Side-chain replacements in an antibody Fv designed against the bacterial RNA-binding protein KhpA

Target, KhpA: MSHNKHNDDSDLTGLVEYIAKSLVDDPTQVKVRRRDSNNAVILELKVAPQDTGRIIGKGGRVANAIRNLLRVGESDSRSKRVILKIQ

Starting Fv: VH: EVQLVESGGGLIQPGGSLRLSCSASEFTVGDVSMTWVRQAPGKGLEWVSIILSDGDTQYADSVKGRFSISRDDSRNTLYLQMNSLRAEDTAVYYCARPNPLVIAVNGPSALDIWGQGTMVTVSS VL: QSALTQPPSASGSPGQSVTISCTGTRSFEIKDDLLSWYQQHPGKAPKLIISEVSKRPSGVPARFSGSKSGNRASLTVSGLQTEDEADYYCSSVDFSTNSLVFGTGTKVTVL

In silico complex, binder last:
């Protein structure tokens, strides 16, 4: 294990990566980067250009389903927000 | 084309009630967060309320306890129930959908699709 | 008092640049690049023209650009055209109230 972060932090990054790789045509181009600020955990998801539509879905449906899953994993006692950016 | 169409505005006396509707085409309102924003005549934009796709709701302090946001997935329509209306509620009311590329997991985010608005006038 | 302050007006001649500021008050920090700009022509709904400080949605001309330094964001309209005459609003998220905040608005006039 190359990191010492709490389970919640690792779970969010790994969850996004797992879901994205399951949805895209080219899973080898899926990259998830985490950036922390004082106020938020920012998850930056990059996929192959041809896969962006699959990750967003019609009307944003898929992106918002990912959002709902991330919301379930979030502790009510945490003060930081979670932001998903699709690049 | 993705569109939002508001309706239900009109003239009402203080203390009255109105229900605004926002019909969506080419996407499902229950799949995303939906937001109401208002603009008093000659004034700036004011966030009013959001309903998240999981059904959680949030309100601006100025309307909390008086307004209720909801949706009907079978009609693909967002609603804003406005009770105990006051003169300061006079505004054009817009419904809006968030930018799918930047998602605040537990709150509002930038709004990329807006309806053209419906006018609510609260006057004696 | 709004948490995001903008100058009430700005003007320029066609072909010039106009820069609009958006500053958080002492009690409001613009957080995590969550800063957007909207353009609103008279009688029309707002249109998102910048998100994440500097990103243009599809269809927004390259002459619109955004930046942020500290608690101050800027929208620049270069190569000003007559159709750029509109009201401009910045917007961010207030994490303490979990609400969307709009700036006070700037009316841009093309001379």

The site on KhpA combined a helical face, including Ala63, Asn64, Arg67 and Arg71, with a strand running from Arg81 to Ile86. In the starting design, CDR-H3 paired with that strand through backbone hydrogen bonds, CDR-H2 aspartates met Arg71, and VL covered Arg81, Ile83 and Lys85. Antibody residues are labelled VH or VL and numbered sequentially along each chain; unlabelled residues belong to KhpA. All structures and binding effects here were computed, not measured.

When VH S33D and VL I30G were introduced into the starting design, predicted binding improved. VH Ser33 in CDR-H1 had only grazed Arg67, whereas the aspartate formed a salt bridge with it. VL position 30 made no lasting contact in either form, though VL Asp32 lost its hydrogen bond to Ser37. The new charge pair is the likeliest explanation, but neither replacement was tested alone. Both entered the parent sequence, meaning the best design so far, on which the next variant was built.

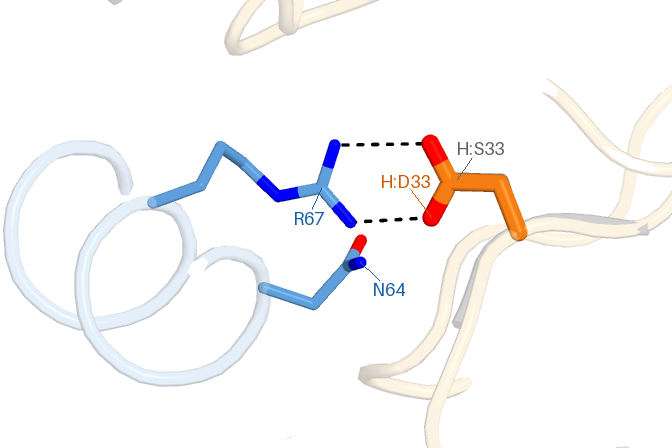
VH S33D beside Asn64 and Arg67, with the old side chain in gray, the new one in orange and target residues in blue. The close-ups each come from a single predicted structure, whose polar contacts are dashed; only those that persist from model to model count as bonds in the text.

What VH L101I did, basically, was leave predicted binding as it was. The isoleucine kept this CDR-H3 position's backbone hydrogen bond and packing with Ile86, but no longer reached Ile56. That extra hydrophobic contact was apparently dispensable, and the parent sequence kept leucine.

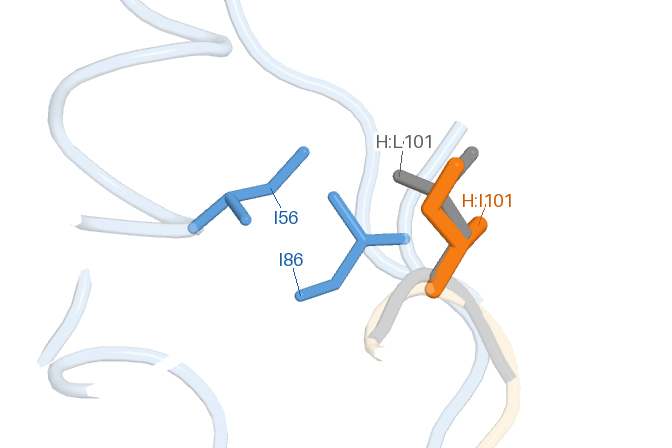
VH L101I with target residues Ile56 and Ile86.

Taken as a whole, the variant with VH L52K, D54W and P100V plus VL N98P was predicted to bind about as tightly as the parent sequence. VH Trp54 lay against Arg67, Asn68 and Arg71, while Arg71 lost its salt bridges to VH Asp54 and VH Asp56. VH Val100 touched Ile56 and Gly60 as the proline had, VH Lys52 stayed marginal, and VL Pro98 gave up a hydrogen bond to Arg81. Aromatic packing may have offset the lost polar contacts. None of these replacements was kept.

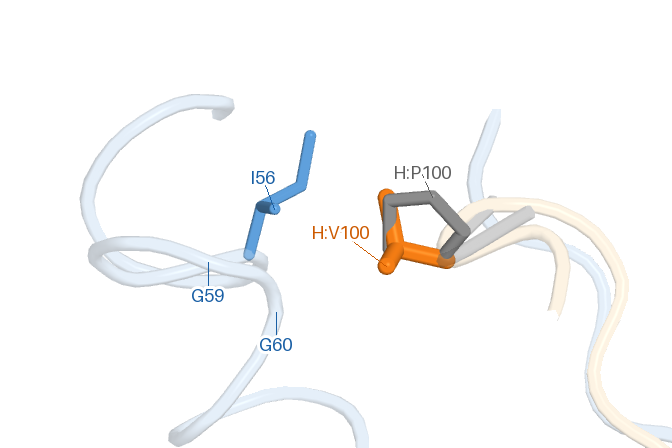
VH P100V with target residues Ile56, Gly59 and Gly60.

With VH A104N installed, the Fv was modelled as a superior binder. Alanine and asparagine both hydrogen-bonded to Arg67 through the backbone, so the side chain offered no direct explanation. Its neighbours did change: VH Ile103 regained packing against Leu84 and VH Val105 gained a backbone hydrogen bond to Arg67, although VH Pro100 lost touch with Gly60. Asparagine may have helped seat the loop, and it was carried forward.

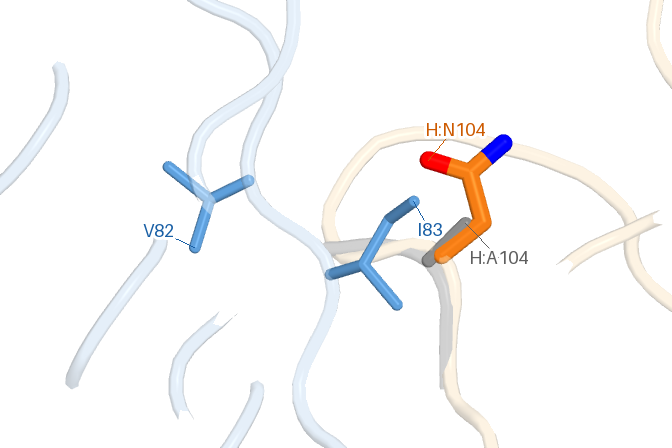
VH A104N with target residues Val82 and Ile83.

The VH I103A variant's predicted engagement with the target faded sharply. Isoleucine had nestled among Ala63, Arg67 and Leu84, spanning helix and strand. Alanine preserved the backbone hydrogen bond to Leu84 but packed only against Arg67. Strand pairing therefore seemed insufficient without a side chain large enough to fill that space, and the replacement was dropped.

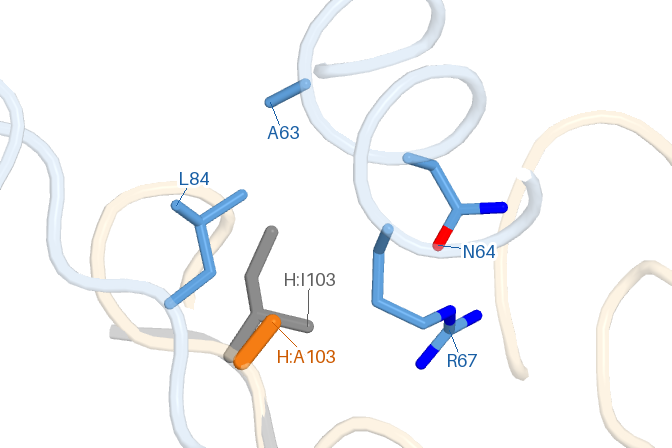
VH I103A with target residues Ala63, Asn64, Arg67 and Leu84.

Introduced together, VH D54G and G107D with VL K31T and D33Y gave a computed affinity that was severely compromised. VH Gly54 lost the salt bridge to Arg71, and VL Tyr33 traded salt bridges with Arg35 and Lys85 for contact with Ile42. VH Asp107 gained a salt bridge to Arg81, while VL position 31 stayed off the target. Removing acids from this basic surface plausibly outweighed the gain, though the blame cannot be assigned to one replacement. The parent sequence stood.

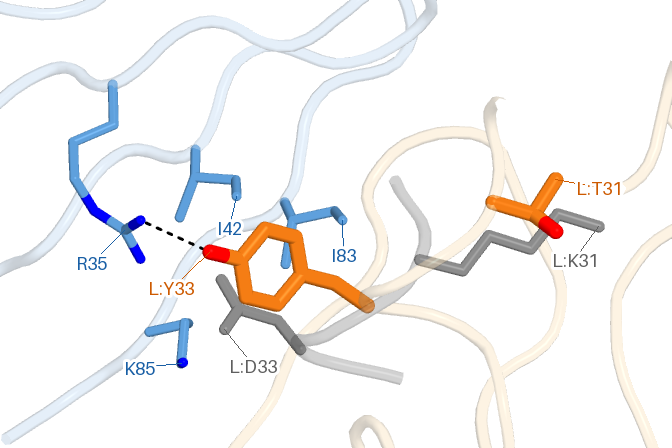
VL D33Y and K31T with target residues Arg35, Ile42, Ile83 and Lys85.

When VH V102Y was introduced into the parent sequence, predicted binding held steady. Valine had rested against Lys85, and the larger tyrosine reached Ile83 as well. There seemed to be room for a ring on this side of the paired strands, but little reward for it, so valine stayed.

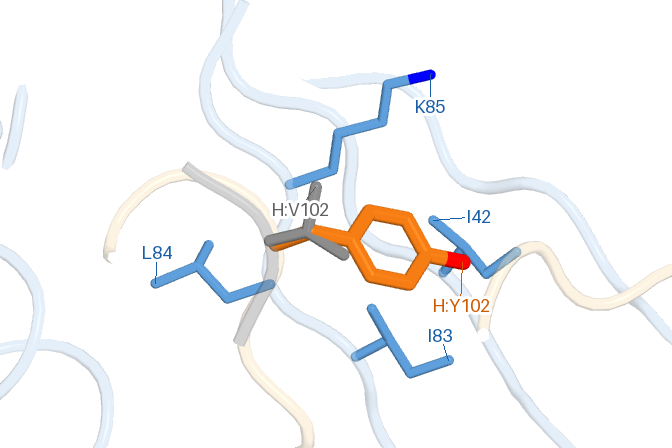
VH V102Y with target residues Ile42, Ile83, Leu84 and Lys85.

What VH V32L did was reduce predicted binding. Valine in CDR-H1 had fitted against Gly60 and Asn64, whereas leucine contacted Gly59 and Gly60 and left Asn64. Glycines expose the target's backbone to close approach, and the longer side chain probably suited that surface less well. It was not kept.

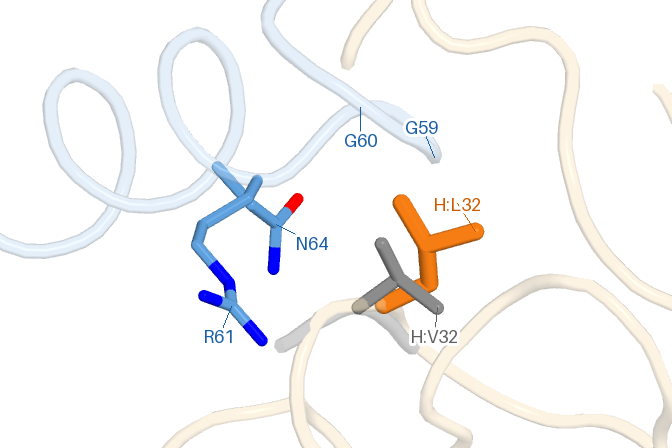
VH V32L with target residues Gly59, Gly60, Arg61 and Asn64.

Taken together, VL E29M and L34F gave a variant expected to bind about as tightly as the parent sequence. VL Glu29 had only brushed Asn38, and methionine made no persistent contact. VL Phe34 leaned on Ile83 just as leucine had, so the added bulk in CDR-L1 found no new partner. Neither replacement was retained.

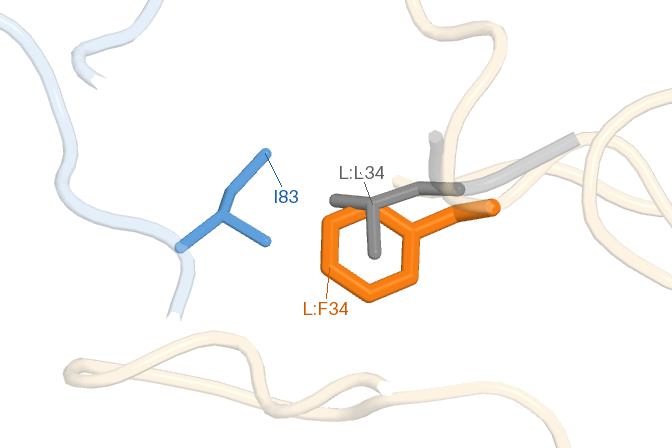
VL L34F with target residue Ile83.

With VH I103L installed, the Fv came out as a better predicted binder. Leucine kept the contacts with Ala63 and Arg67 and the backbone hydrogen bond to Leu84, but its side chain now met Asn64 in place of Leu84. Elsewhere, VH Asp54 gained packing against Arg71, and VH Pro100 against Gly60. Read alongside the alanine result, this suggested that the position needed hydrophobic bulk, with leucine's branching better matched to the helix. It joined the parent sequence.

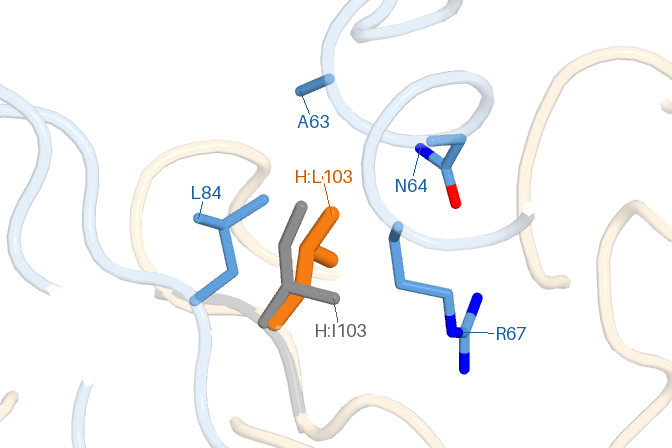
VH I103L with target residues Ala63, Asn64, Arg67 and Leu84.

The VH V105E variant's modelled engagement with the target fell steeply. Valine had sat among Arg67, Leu70, Arg71 and Val82. Glutamate still hydrogen-bonded to the backbone of Val82, but packed only against Arg71, and VH Val32 lost its contacts with Gly60 and Asn64. Despite the flanking arginines, no salt bridge formed. Their aliphatic stems, together with Leu70 and Val82, probably made this a hydrophobic pocket ill suited to a charge. Valine remained.

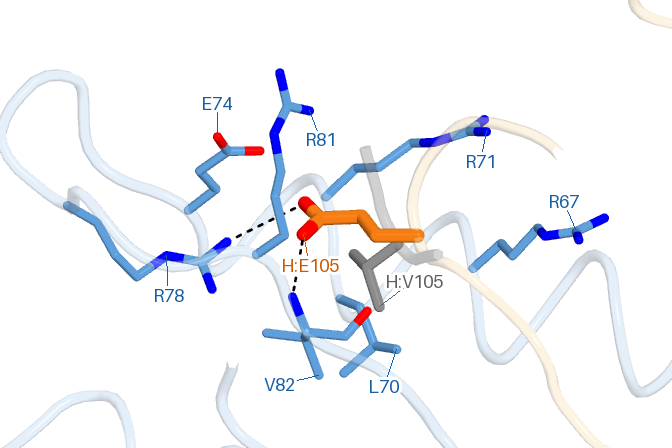
VH V105E with surrounding target residues, including Arg67, Leu70, Arg71, Glu74 and Val82.

Introduced into the binder, VL F95M gave a predicted affinity that was conserved. Phenylalanine in CDR-L3 had touched Arg81 and Ile83. Methionine lost Ile83 but kept both the packing and the backbone hydrogen bond with Arg81, so a flexible chain appeared able to stand in for the ring. The parent sequence was unchanged.

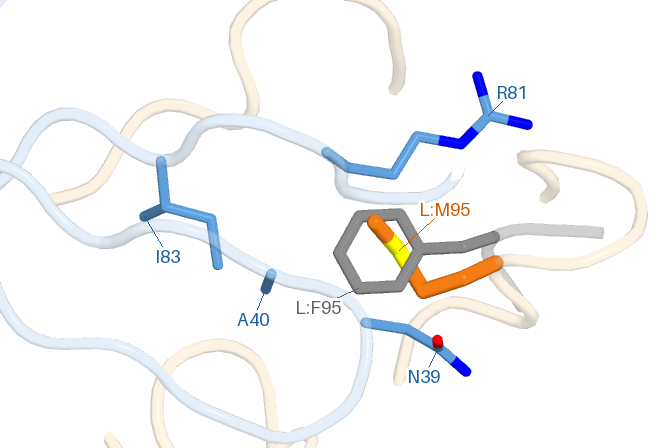
VL F95M with target residues Asn39, Ala40, Arg81 and Ile83.

When VL F95S was introduced, computed binding again held steady. Serine made only glancing contact with Arg81, losing the backbone hydrogen bond and the ring's packing, and VL Asp33 lost contact with Ile42. Since both methionine and serine were tolerated, this position probably contributed less than its contacts implied. Phenylalanine stayed.

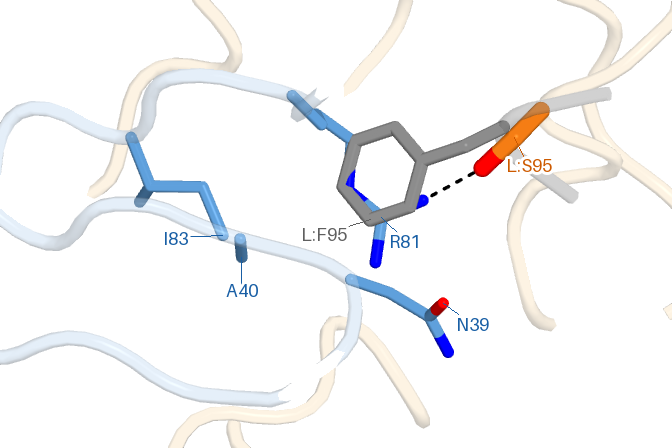
VL F95S with target residues Asn39, Ala40, Arg81 and Ile83.

What VH E26L, N106G and A110P did together with VL K31N was boost predicted binding. VH Asn106 had hydrogen-bonded to Arg71 and Glu74, whereas glycine held Arg71 through its backbone. VH Leu26 and VL Asn31 remained at the fringe, and VH position 110 stayed out of contact. VL Asn98 gained a hydrogen bond to Arg81, but some packing was lost elsewhere, so the contacts did not clearly explain the gain. Glycine and proline might have favoured the bound shape of CDR-H3. The whole set was carried forward.

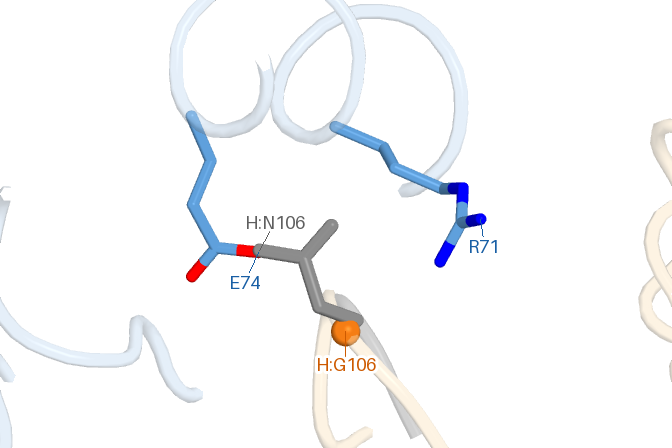
VH N106G with target residues Arg71 and Glu74.

Taken as a set, VH V32A, N104Y and V105I with VL V93I were predicted to make the Fv bind far less tightly than the parent sequence. VH Ala32 lost Gly60 and scarcely reached Asn64, while VH Phe27 and VH Arg97 came away from Gly59. VH Tyr104 exchanged the backbone hydrogen bond to Arg67 for packing against Ile83. VH Ile105 kept valine's contacts except Glu74, and VL position 93 remained outside the interface. A loosened CDR-H1 or a disturbed CDR-H3 could have been responsible, and the set was discarded.

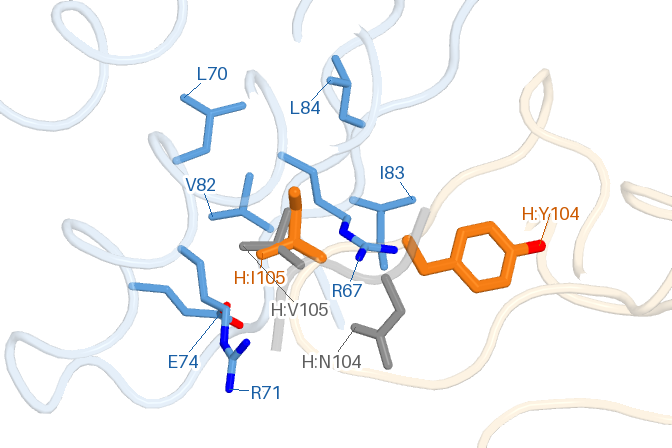
VH V105I and N104Y with target residues including Arg67, Leu70, Arg71, Val82 and Ile83.

The best design overall carried VH E26L, S33D, I103L, A104N, N106G and A110P, plus VL I30G and K31N. It was predicted to bind far better than the starting Fv, with a confidently modelled interface.

Final Fv: VH: EVQLVESGGGLIQPGGSLRLSCSASLFTVGDVDMTWVRQAPGKGLEWVSIILSDGDTQYADSVKGRFSISRDDSRNTLYLQMNSLRAEDTAVYYCARPNPLVLNVGGPSPLDIWGQGTMVTVSS VL: QSALTQPPSASGSPGQSVTISCTGTRSFEGNDDLLSWYQQHPGKAPKLIISEVSKRPSGVPARFSGSKSGNRASLTVSGLQTEDEADYYCSSVDFSTNSLVFGTGTKVTVL

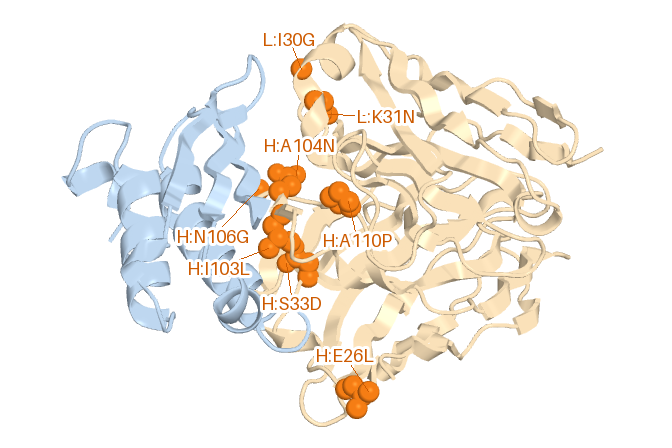
The whole final complex, with KhpA in pale blue, the Fv in pale orange and side chains that differ from the start as orange spheres.

Against KhpA, the predictions favour a CDR-H3 that pairs with the target's strand, joining the backbones of VH positions 101, 103 and 105 to Ile86, Leu84 and Val82. They favour a sizeable aliphatic side chain at VH 103, with leucine the best of those tried, and a compact hydrophobic one such as valine at VH 105, while VH 101 accepts leucine or isoleucine. Asparagine is preferred at VH 104, and valine at VH 32 against Gly60 and Asn64.

Around that core, the favoured designs place acids against the target's basic residues: VH Asp33 at Arg67, VH Asp54 and VH Asp56 at Arg71, VL Asp33 at Arg35 and Lys85, and VL Glu52 at Lys85, although none was tested in isolation. The predictions argue against shrinking VH 103, putting an acid at VH 105, lengthening VH 32 or stripping acids from both chains at once. They offer little reason to add aromatic bulk at VH 102 or VL 34, and leave considerable freedom at VL 95.